Fitting a helical minibinder to bacterial single-stranded DNA-binding protein

This site posed a problem of mixed chemistry: on a surface made mostly of β-strands, hydrophobic side chains lay among several arginines, beside a proline-containing loop. A binder had to cover the nonpolar groups while accommodating the positive charges. The target was a bacterial single-stranded DNA-binding protein.

Target sequence: MVRFNRVIIAGNLVRDPEVRFLPSGTSVTNFTVAVNHTFRQNDDVREEVSYFDVVVFGRQGENCAEYLSKGRAVLVEGRLRQRRWETNDGQRRSKVEIVAQNVQFLGSPRSEGREEEPVVEPIVDETEEDIPF

Starting binder: SDSDEELRRRFAEFFDELMMLYLNDDEDEIEGVITRFLGRVRLSDSRNAIFDEFVAQFEEHFENGDIDELIDLFRRWYRKMFAAR

The predicted pose of the binder on its target:
Amino acid sequence: MVRFNRVIIAGNLVRDPEVRFLPSGTSVTNFTVAVNHTFRQNDDVREEVSYFDVVVFGRQGENCAEYLSKGRAVLVEGRLRQRRWETNDGQRRSKVEIVAQNVQFLGSPRSEGREEEPVVEPIVDETEEDIPF
Amino acid sequence: SDSDEELRRRFAEFFDELMMLYLNDDEDEIEGVITRFLGRVRLSDSRNAIFDEFVAQFEEHFENGDIDELIDLFRRWYRKMFAAR
Repeated sequence: MVRFNRVIIAGNLVRDPEVRFLPSGTSVTNFTVAVNHTFRQNDDVREEVSYFDVVVFGRQGENCAEYLSKGRAVLVEGRLRQRRWETNDGQRRSKVEIVAQNVQFLGSPRSEGREEEPVVEPIVDETEEDIPF
Repeated sequence: SDSDEELRRRFAEFFDELMMLYLNDDEDEIEGVITRFLGRVRLSDSRNAIFDEFVAQFEEHFENGDIDELIDLFRRWYRKMFAAR
């Protein structure tokens, strides 16, 4: 049986990290990374944004919570984890998140981008389309 | 010895181990982690009943719960365990 699950992404935080603590004091930190990609369609340059939820366990997560904030750039290496469940009305749902093995803080303050970049820089208002998940 | 201080430390370590199993999808290791924990502690009858309830809830959440639900489970169970004397 084949077993391989690795993912590497780089992008910008949509909002400040959220940290929670186990009874031991060990942290579990969550944040969402916006990743832009560009493609051509009908001679136009198009941009799309994907949003990836990241969880970071332990000391590395504490560092993320301390040093990262909305708009900051990161590289995340880890693996994908899928959770599946049913809602109360019987609908099947699933969610994919990245369990981080390594998080690198990227020092580049500025990406060349369009004003619609989903990177919610500290000075750029979040739109309601940045929801929720 | 199973003073409350030592028991609290062992539960804290146990929860960290369970969270790592969850994050790594290591379902096969759950029974082993539980067995080792129970080999290192002595629980009163009331605490054993609480522990059994927790294990059932943890296993249910292992496949279907999210991280927030699991952390909330650990916190509620930790409080319940040490509120019962």

Structures and outcomes alike were computed rather than measured, each effect reflecting a model's assessment of the interface. Every step edited the best design so far, called the template, and was compared with it.

Step 1. With Ala12→Thr/Asp16→Gln/Asp66→Glu, the modeled complex seemed far more loosely bound. In the binder's first helix, Ala12 had rested on target Ser24, and Asp16 had hydrogen-bonded to target Ser24 and Thr26. Loop residue Asp66 had formed a salt bridge with target Arg83. The variant had no reliable pose, and no single edit could be blamed.

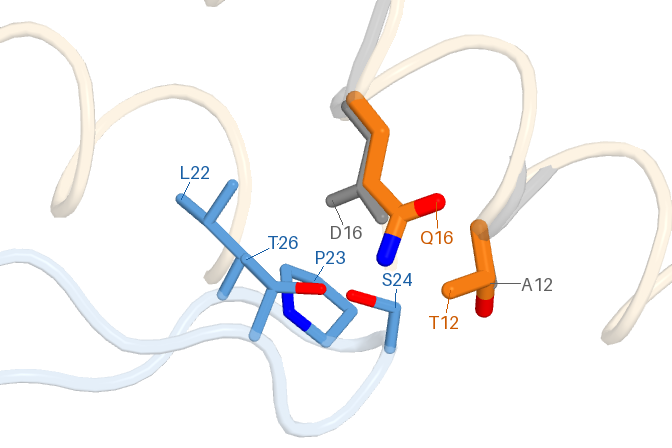
Asp16→Gln and Ala12→Thr, overlaid on the template's pose near target Ser24 and Thr26, with old side chains gray, new ones orange and target residues blue. Only one of the repeated predictions is pictured each time, with dashes for its possible hydrogen bonds; the text counts only contacts that most of the models share.

Step 2. When Tyr78→His was applied, binding was predicted to weaken sharply. Tyr78, in the binder's fourth helix, had lain against target Pro23, and the variant could not be placed with confidence. Aromatic rings pair well with proline, and the smaller, more polar histidine probably made a poorer partner.

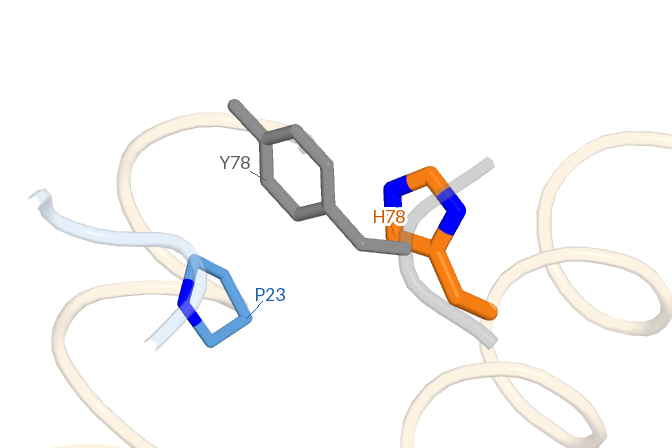
Tyr78→His beside target Pro23.

Step 3. Next came Phe15→Trp/Arg75→Gln, which greatly hurt predicted binding. Binder Phe15 had touched target Pro23, while binder Arg75 had hydrogen-bonded to the backbone of target Phe21. No dependable pose remained. The larger indole may have crowded the proline, but the two edits were not separated.

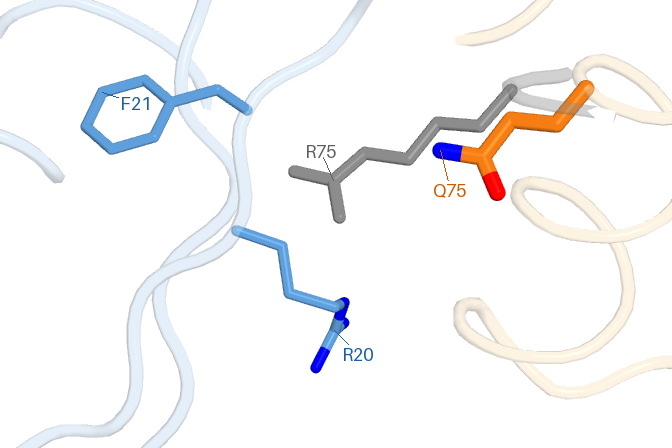
Arg75→Gln near target Arg20 and Phe21.

Step 4. Predicted binding after Met19→Phe: improved. In the first helix, methionine had contacted target Leu22 and Phe57. Phenylalanine kept both and also reached target Val28, suggesting that a broad, rigid ring filled this hydrophobic patch better than a flexible chain. This variant became the template.

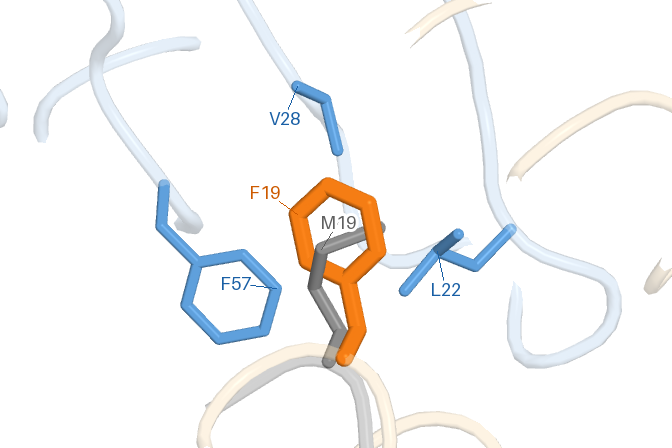
Met19→Phe among target Leu22, Val28 and Phe57.

Step 5. For Ile67→Thr, the prediction was essentially no effect. Isoleucine, in the fourth helix, had packed against target Val55, whereas threonine only grazed that residue and target Asn30. Threonine's similar β-branched shape may have been enough. The template kept isoleucine.

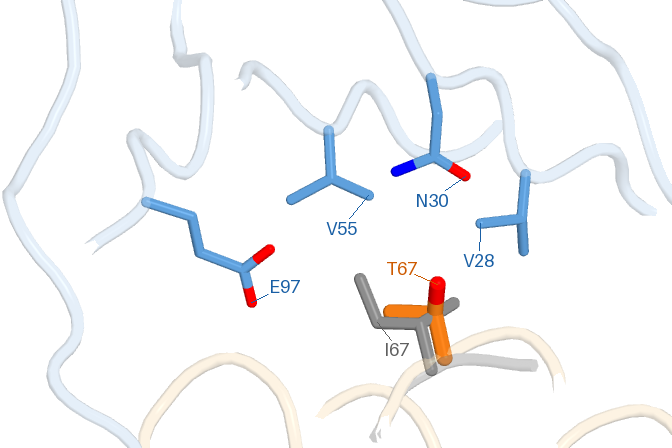
Ile67→Thr near target Asn30 and Val55.

Step 6. When Asn24→Ser was modeled, the complex was strongly destabilized. Binder Asn24, at the end of the first helix, had hydrogen-bonded to target Arg79. Serine might have been too short to do so, but with no credible pose for the variant, the contacts could not explain so large a loss.

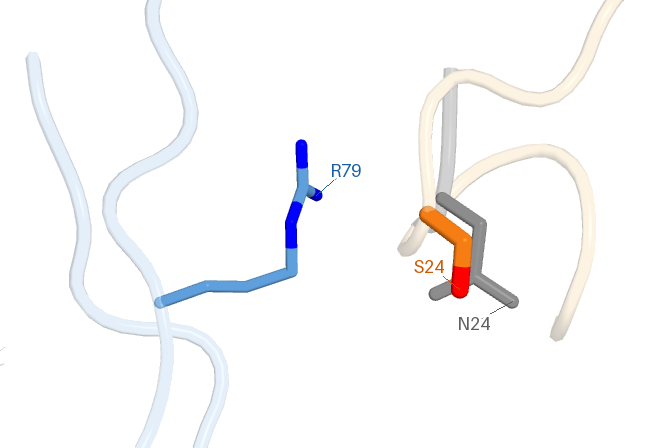
Asn24→Ser beside target Arg79.

Step 7. With Ile71→Phe, the predicted complex seemed much looser. Ile71, in the fourth helix, had fitted against target Arg20, Leu22 and Val28. The model found no convincing placement for the variant, perhaps because that space could not take a ring.

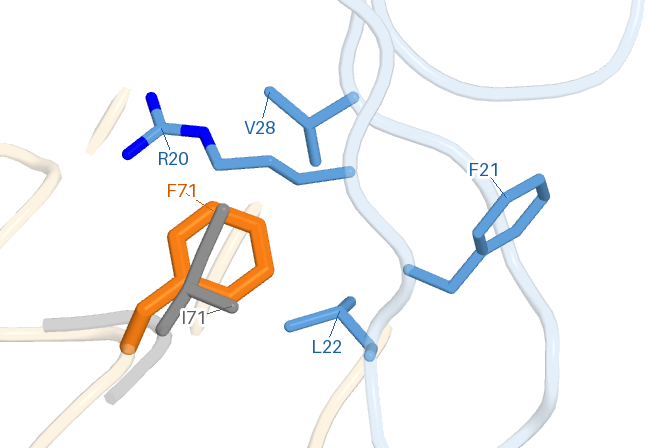
Ile71→Phe near target Arg20, Leu22 and Val28.

Step 8. Under Tyr22→Trp/Ile71→Val/Asp72→Asn, binding was expected to weaken greatly. Binder Trp22 kept a backbone hydrogen bond to target Arg81 but packed on target Arg83 instead. The shorter Val71 no longer reached target Val28, and neutral Asn72 gave up the salt bridge to target Arg20. Binder loop contacts with target Arg79 and Arg83 also disappeared. Any of the edits could have contributed.

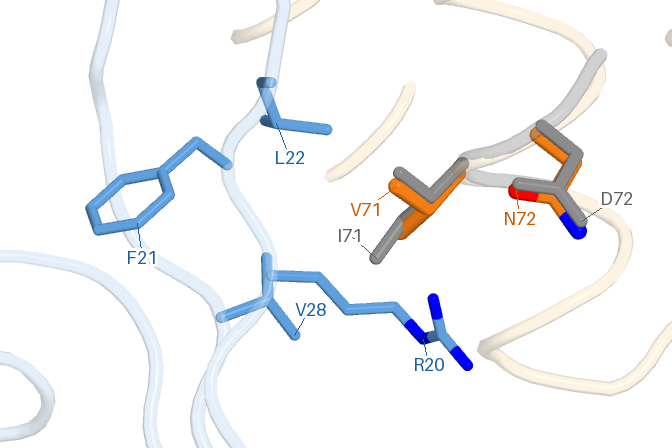
Ile71→Val and Asp72→Asn near target Arg20, Leu22 and Val28.

Step 9. Consider Ile67→Asn, which severely hurt modeled binding. The binder's contact with target Val55 gave way to an uncertain pose. Threonine had been tolerated here, so some polarity was acceptable. Asparagine lacks both the β-branch and the methyl group, which may have made the difference beside a valine.

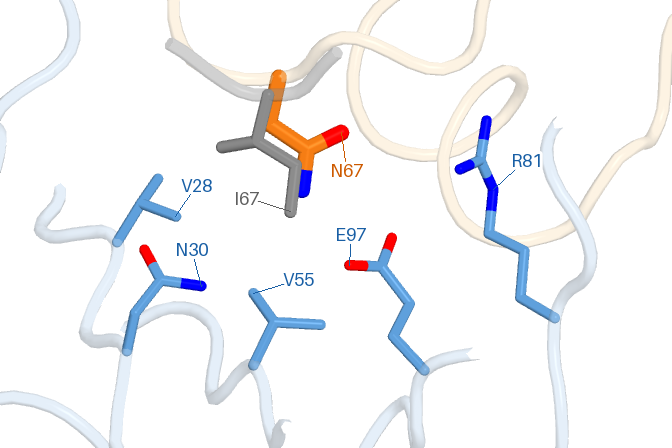
Ile67→Asn, overlaid on the template's pose near target Val28, Asn30 and Val55.

Step 10. Computed binding after Phe19→Leu/Met20→Ile/Asn64→Ser: greatly reduced. Binder Phe19 and Met20 had both covered target Phe57, and loop residue Asn64 had made a backbone hydrogen bond to target Arg83. The variant lacked a trustworthy pose. Poorer coverage of the hydrophobic patch was a plausible cause, though not an isolated one.

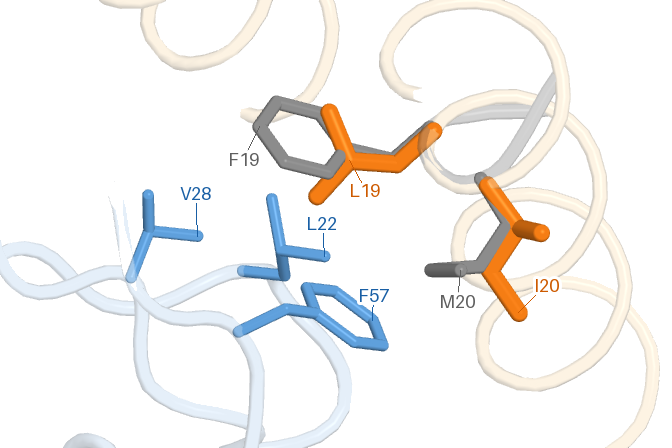
Phe19→Leu and Met20→Ile, overlaid on the template's pose by target Leu22, Val28 and Phe57.

Step 11. For Ala12→Gly/Arg75→Gln, the prediction was favorable. Binder Gly12 only brushed target Ser24. Binder Gln75 kept the hydrogen bond to the backbone of target Phe21, added contact with target Pro23, and removed a positive charge near target Arg20. Relief of that repulsion may have helped, although the glycine could share the credit. The result also cast suspicion on Trp15 in step 3. Binder Asp25 lost its salt bridge to target Arg79, but both edits entered the template.

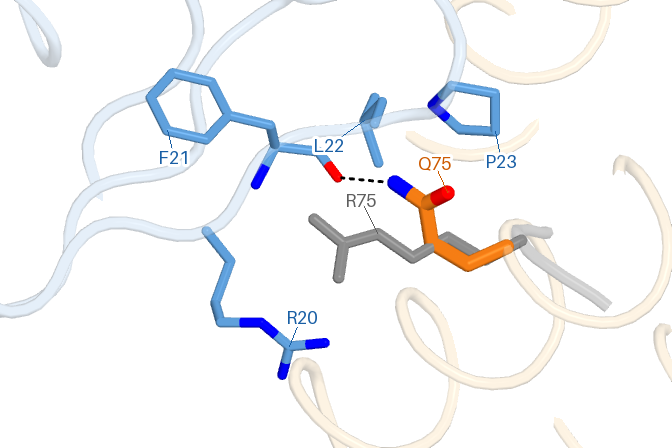
Arg75→Gln near target Arg20, Phe21 and Pro23.

Step 12. When Phe19→Ile/Asp25→Trp/Glu63→Asp was modeled, the complex was heavily destabilized. The binder lost its ring on the hydrophobic patch and the loop carboxylate that had paired with target Arg81. Binder Glu63 had only skimmed target Arg84 and Trp85. The first two edits therefore looked likelier causes, but no reliable pose was available to check.

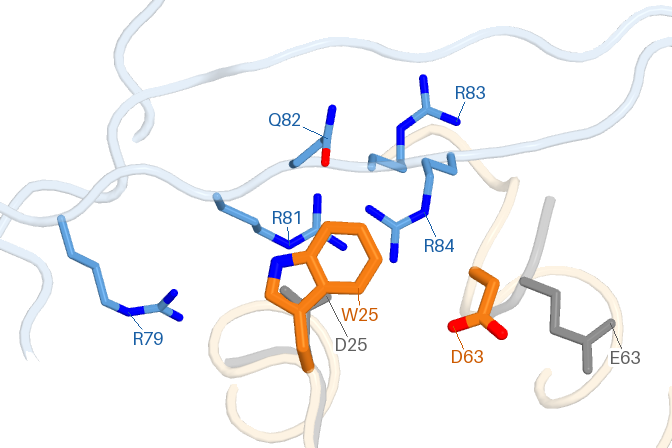
Asp25→Trp and Glu63→Asp, overlaid on the template's pose near target Arg79, Arg81, Arg83 and Arg84.

Step 13. With Asp16→Glu, the modeled complex seemed more loosely bound. Glutamate kept the hydrogen bonds to target Ser24 and Thr26 and even packed against both. However, binder Leu23 lost target Phe57, and binder Ile71 lost target Leu22. The extra methylene may have shifted the binder, trading hydrophobic contact for local gains.

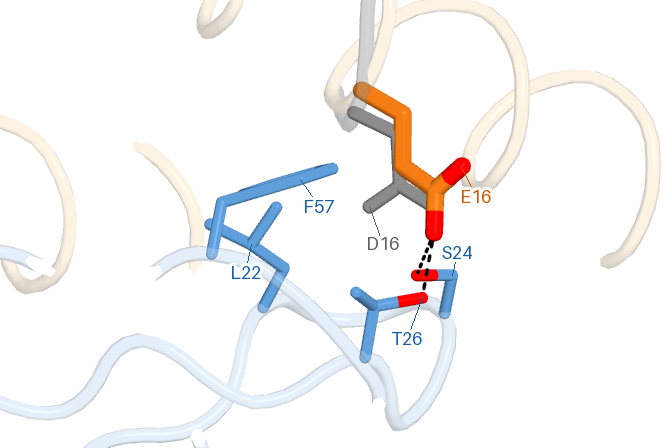
Asp16→Glu near target Ser24, Thr26 and Phe57.

Step 14. When Asp66→Glu was applied, predicted binding persisted almost unchanged. Binder Glu66 added a salt bridge to target Arg83, which aspartate had merely touched in this template. Target Arg79 regained binder Asp25 and lost binder Asn24. Exposed salt bridges compete with water, which may explain the lack of benefit. The template kept aspartate.

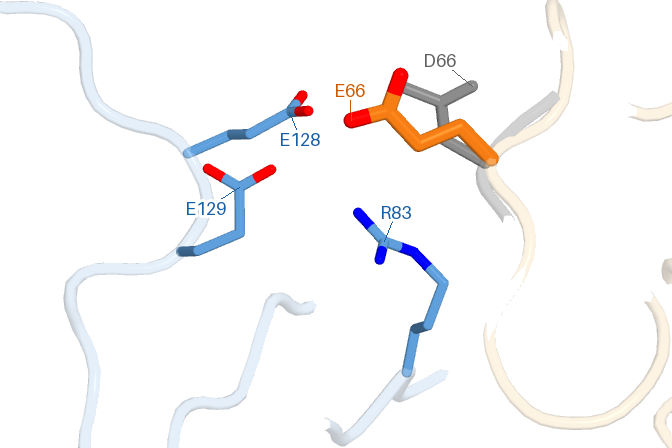
Asp66→Glu near target Arg83, Glu128 and Glu129.

Step 15. Now take Ile67→Met/Gln75→Arg, which hurt predicted binding. Binder Met67 still touched target Val55, and binder Asp16 gained some packing. Binder Arg75 kept the hydrogen bond to the backbone of target Phe21 but lost target Pro23. Restoring a positive charge near target Arg20 was a plausible cost, consistent with step 11, though methionine was not cleared.

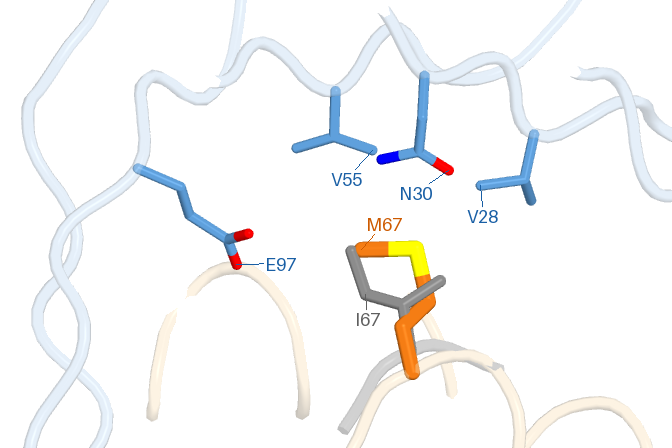
Ile67→Met near target Val28, Asn30 and Val55.

Step 16. Expected binding after Phe11→Leu/Arg79→Glu: about the same. These binder positions, in the first and fourth helices, made no lasting contact with the target before or after, which probably explained the tolerance. Binder Asp68 and Gln75 gained hydrogen bonds to target Arg20, while Gln75 left target Pro23. Neither edit was kept.

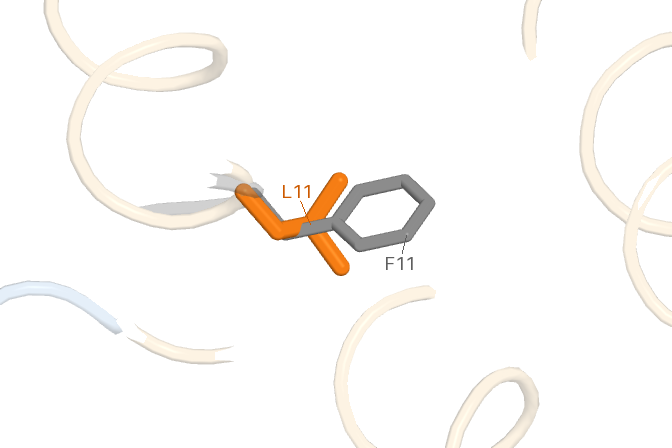
Phe11→Leu, with no target residue close enough to draw.

Step 17. For Phe74→Met, the model indicated no real effect. Both side chains, in the binder's fourth helix, packed against target Pro23, and binder Asp25 recovered its salt bridge to target Arg79. Nonpolar bulk apparently sufficed here without a ring. Phenylalanine stayed in the template.

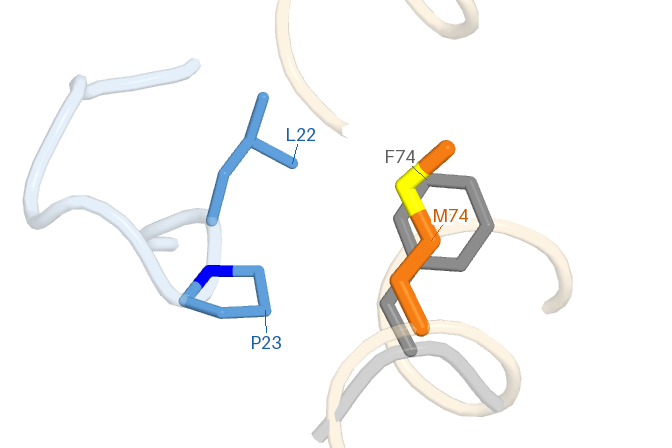
Phe74→Met near target Leu22 and Pro23.

Step 18. When Phe15→Met/Glu63→His/Asp66→Ser was modeled, the complex was stabilized. Binder Met15 kept contact with target Pro23. In the binder's loop, His63 only grazed target Arg83 and Arg84, and Ser66 loosened its contact with Arg83. Elsewhere, binder Asp16, Asp25 and Asp68 gained contacts with target Thr26, Arg79 and Arg20, respectively, while binder Asn24, Ile71 and Gln75 each lost one. These mixed changes did not clearly explain the gain or single out an edit. All three entered the template.

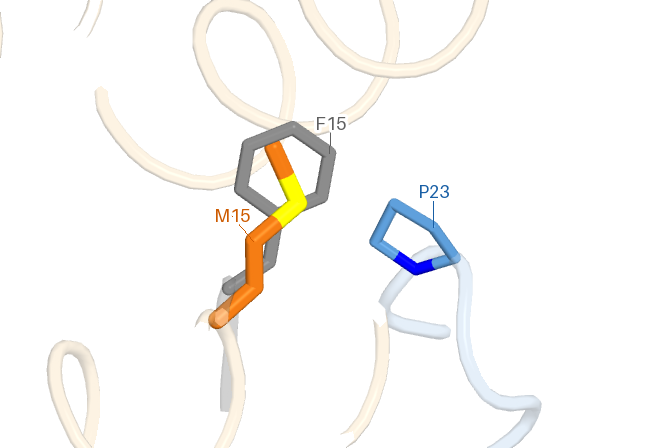
Phe15→Met beside target Pro23.

Step 19. With Gly12→Gln, the predicted complex seemed just as tightly bound. Where glycine had scarcely reached target Ser24, glutamine packed on target Pro23 and Ser24 and hydrogen-bonded to the proline's backbone. Binder Asp16 lost its packing on target Thr26, perhaps offsetting this. The template kept glycine.

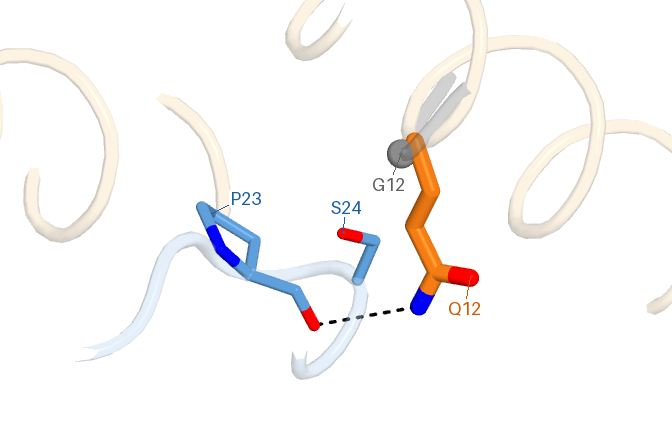
Gly12→Gln beside target Pro23 and Ser24.

The best design was the template from step 18, carrying Ala12→Gly/Phe15→Met/Met19→Phe/Glu63→His/Asp66→Ser/Arg75→Gln. It was predicted to bind far better than the starting binder, with a confidently modeled interface.

Final binder: SDSDEELRRRFGEFMDELFMLYLNDDEDEIEGVITRFLGRVRLSDSRNAIFDEFVAQFEEHFHNGSIDELIDLFQRWYRKMFAAR

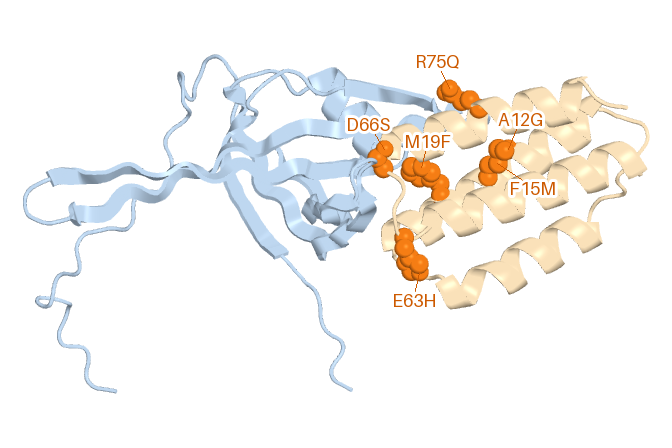
The whole final complex, with the target pale blue, the binder pale orange and side chains that differ from the start as orange spheres.

The predictions favored a closely fitted hydrophobic center. Binder Phe19, the only edit to improve predicted binding alone, covered target Leu22, Val28 and Phe57, with binder Met20 and Leu23 alongside. Binder position 71 suited isoleucine rather than a ring, and position 67 accepted β-branched isoleucine or threonine but not asparagine. Around target Pro23, the model preferred tyrosine to histidine at binder position 78 and accepted phenylalanine or methionine at 15 and 74, leaving tryptophan at 15 suspect.

At the polar rim, the predictions favored short Asp16 on the binder against target Ser24 and Thr26, and asparagine over serine at binder position 24. The best design also kept binder Tyr22 on target Arg81, binder Asp25 by target Arg79 and Arg81, and binder Asp68 and Asp72 by target Arg20. Neutral glutamine appeared preferable to arginine at binder position 75, though it was never tested alone, and extra contacts at binder positions 12 and 66 brought no predicted gain. The changes to avoid were those likely to crowd the hydrophobic center, uncover it, or place positive charge beside target Arg20.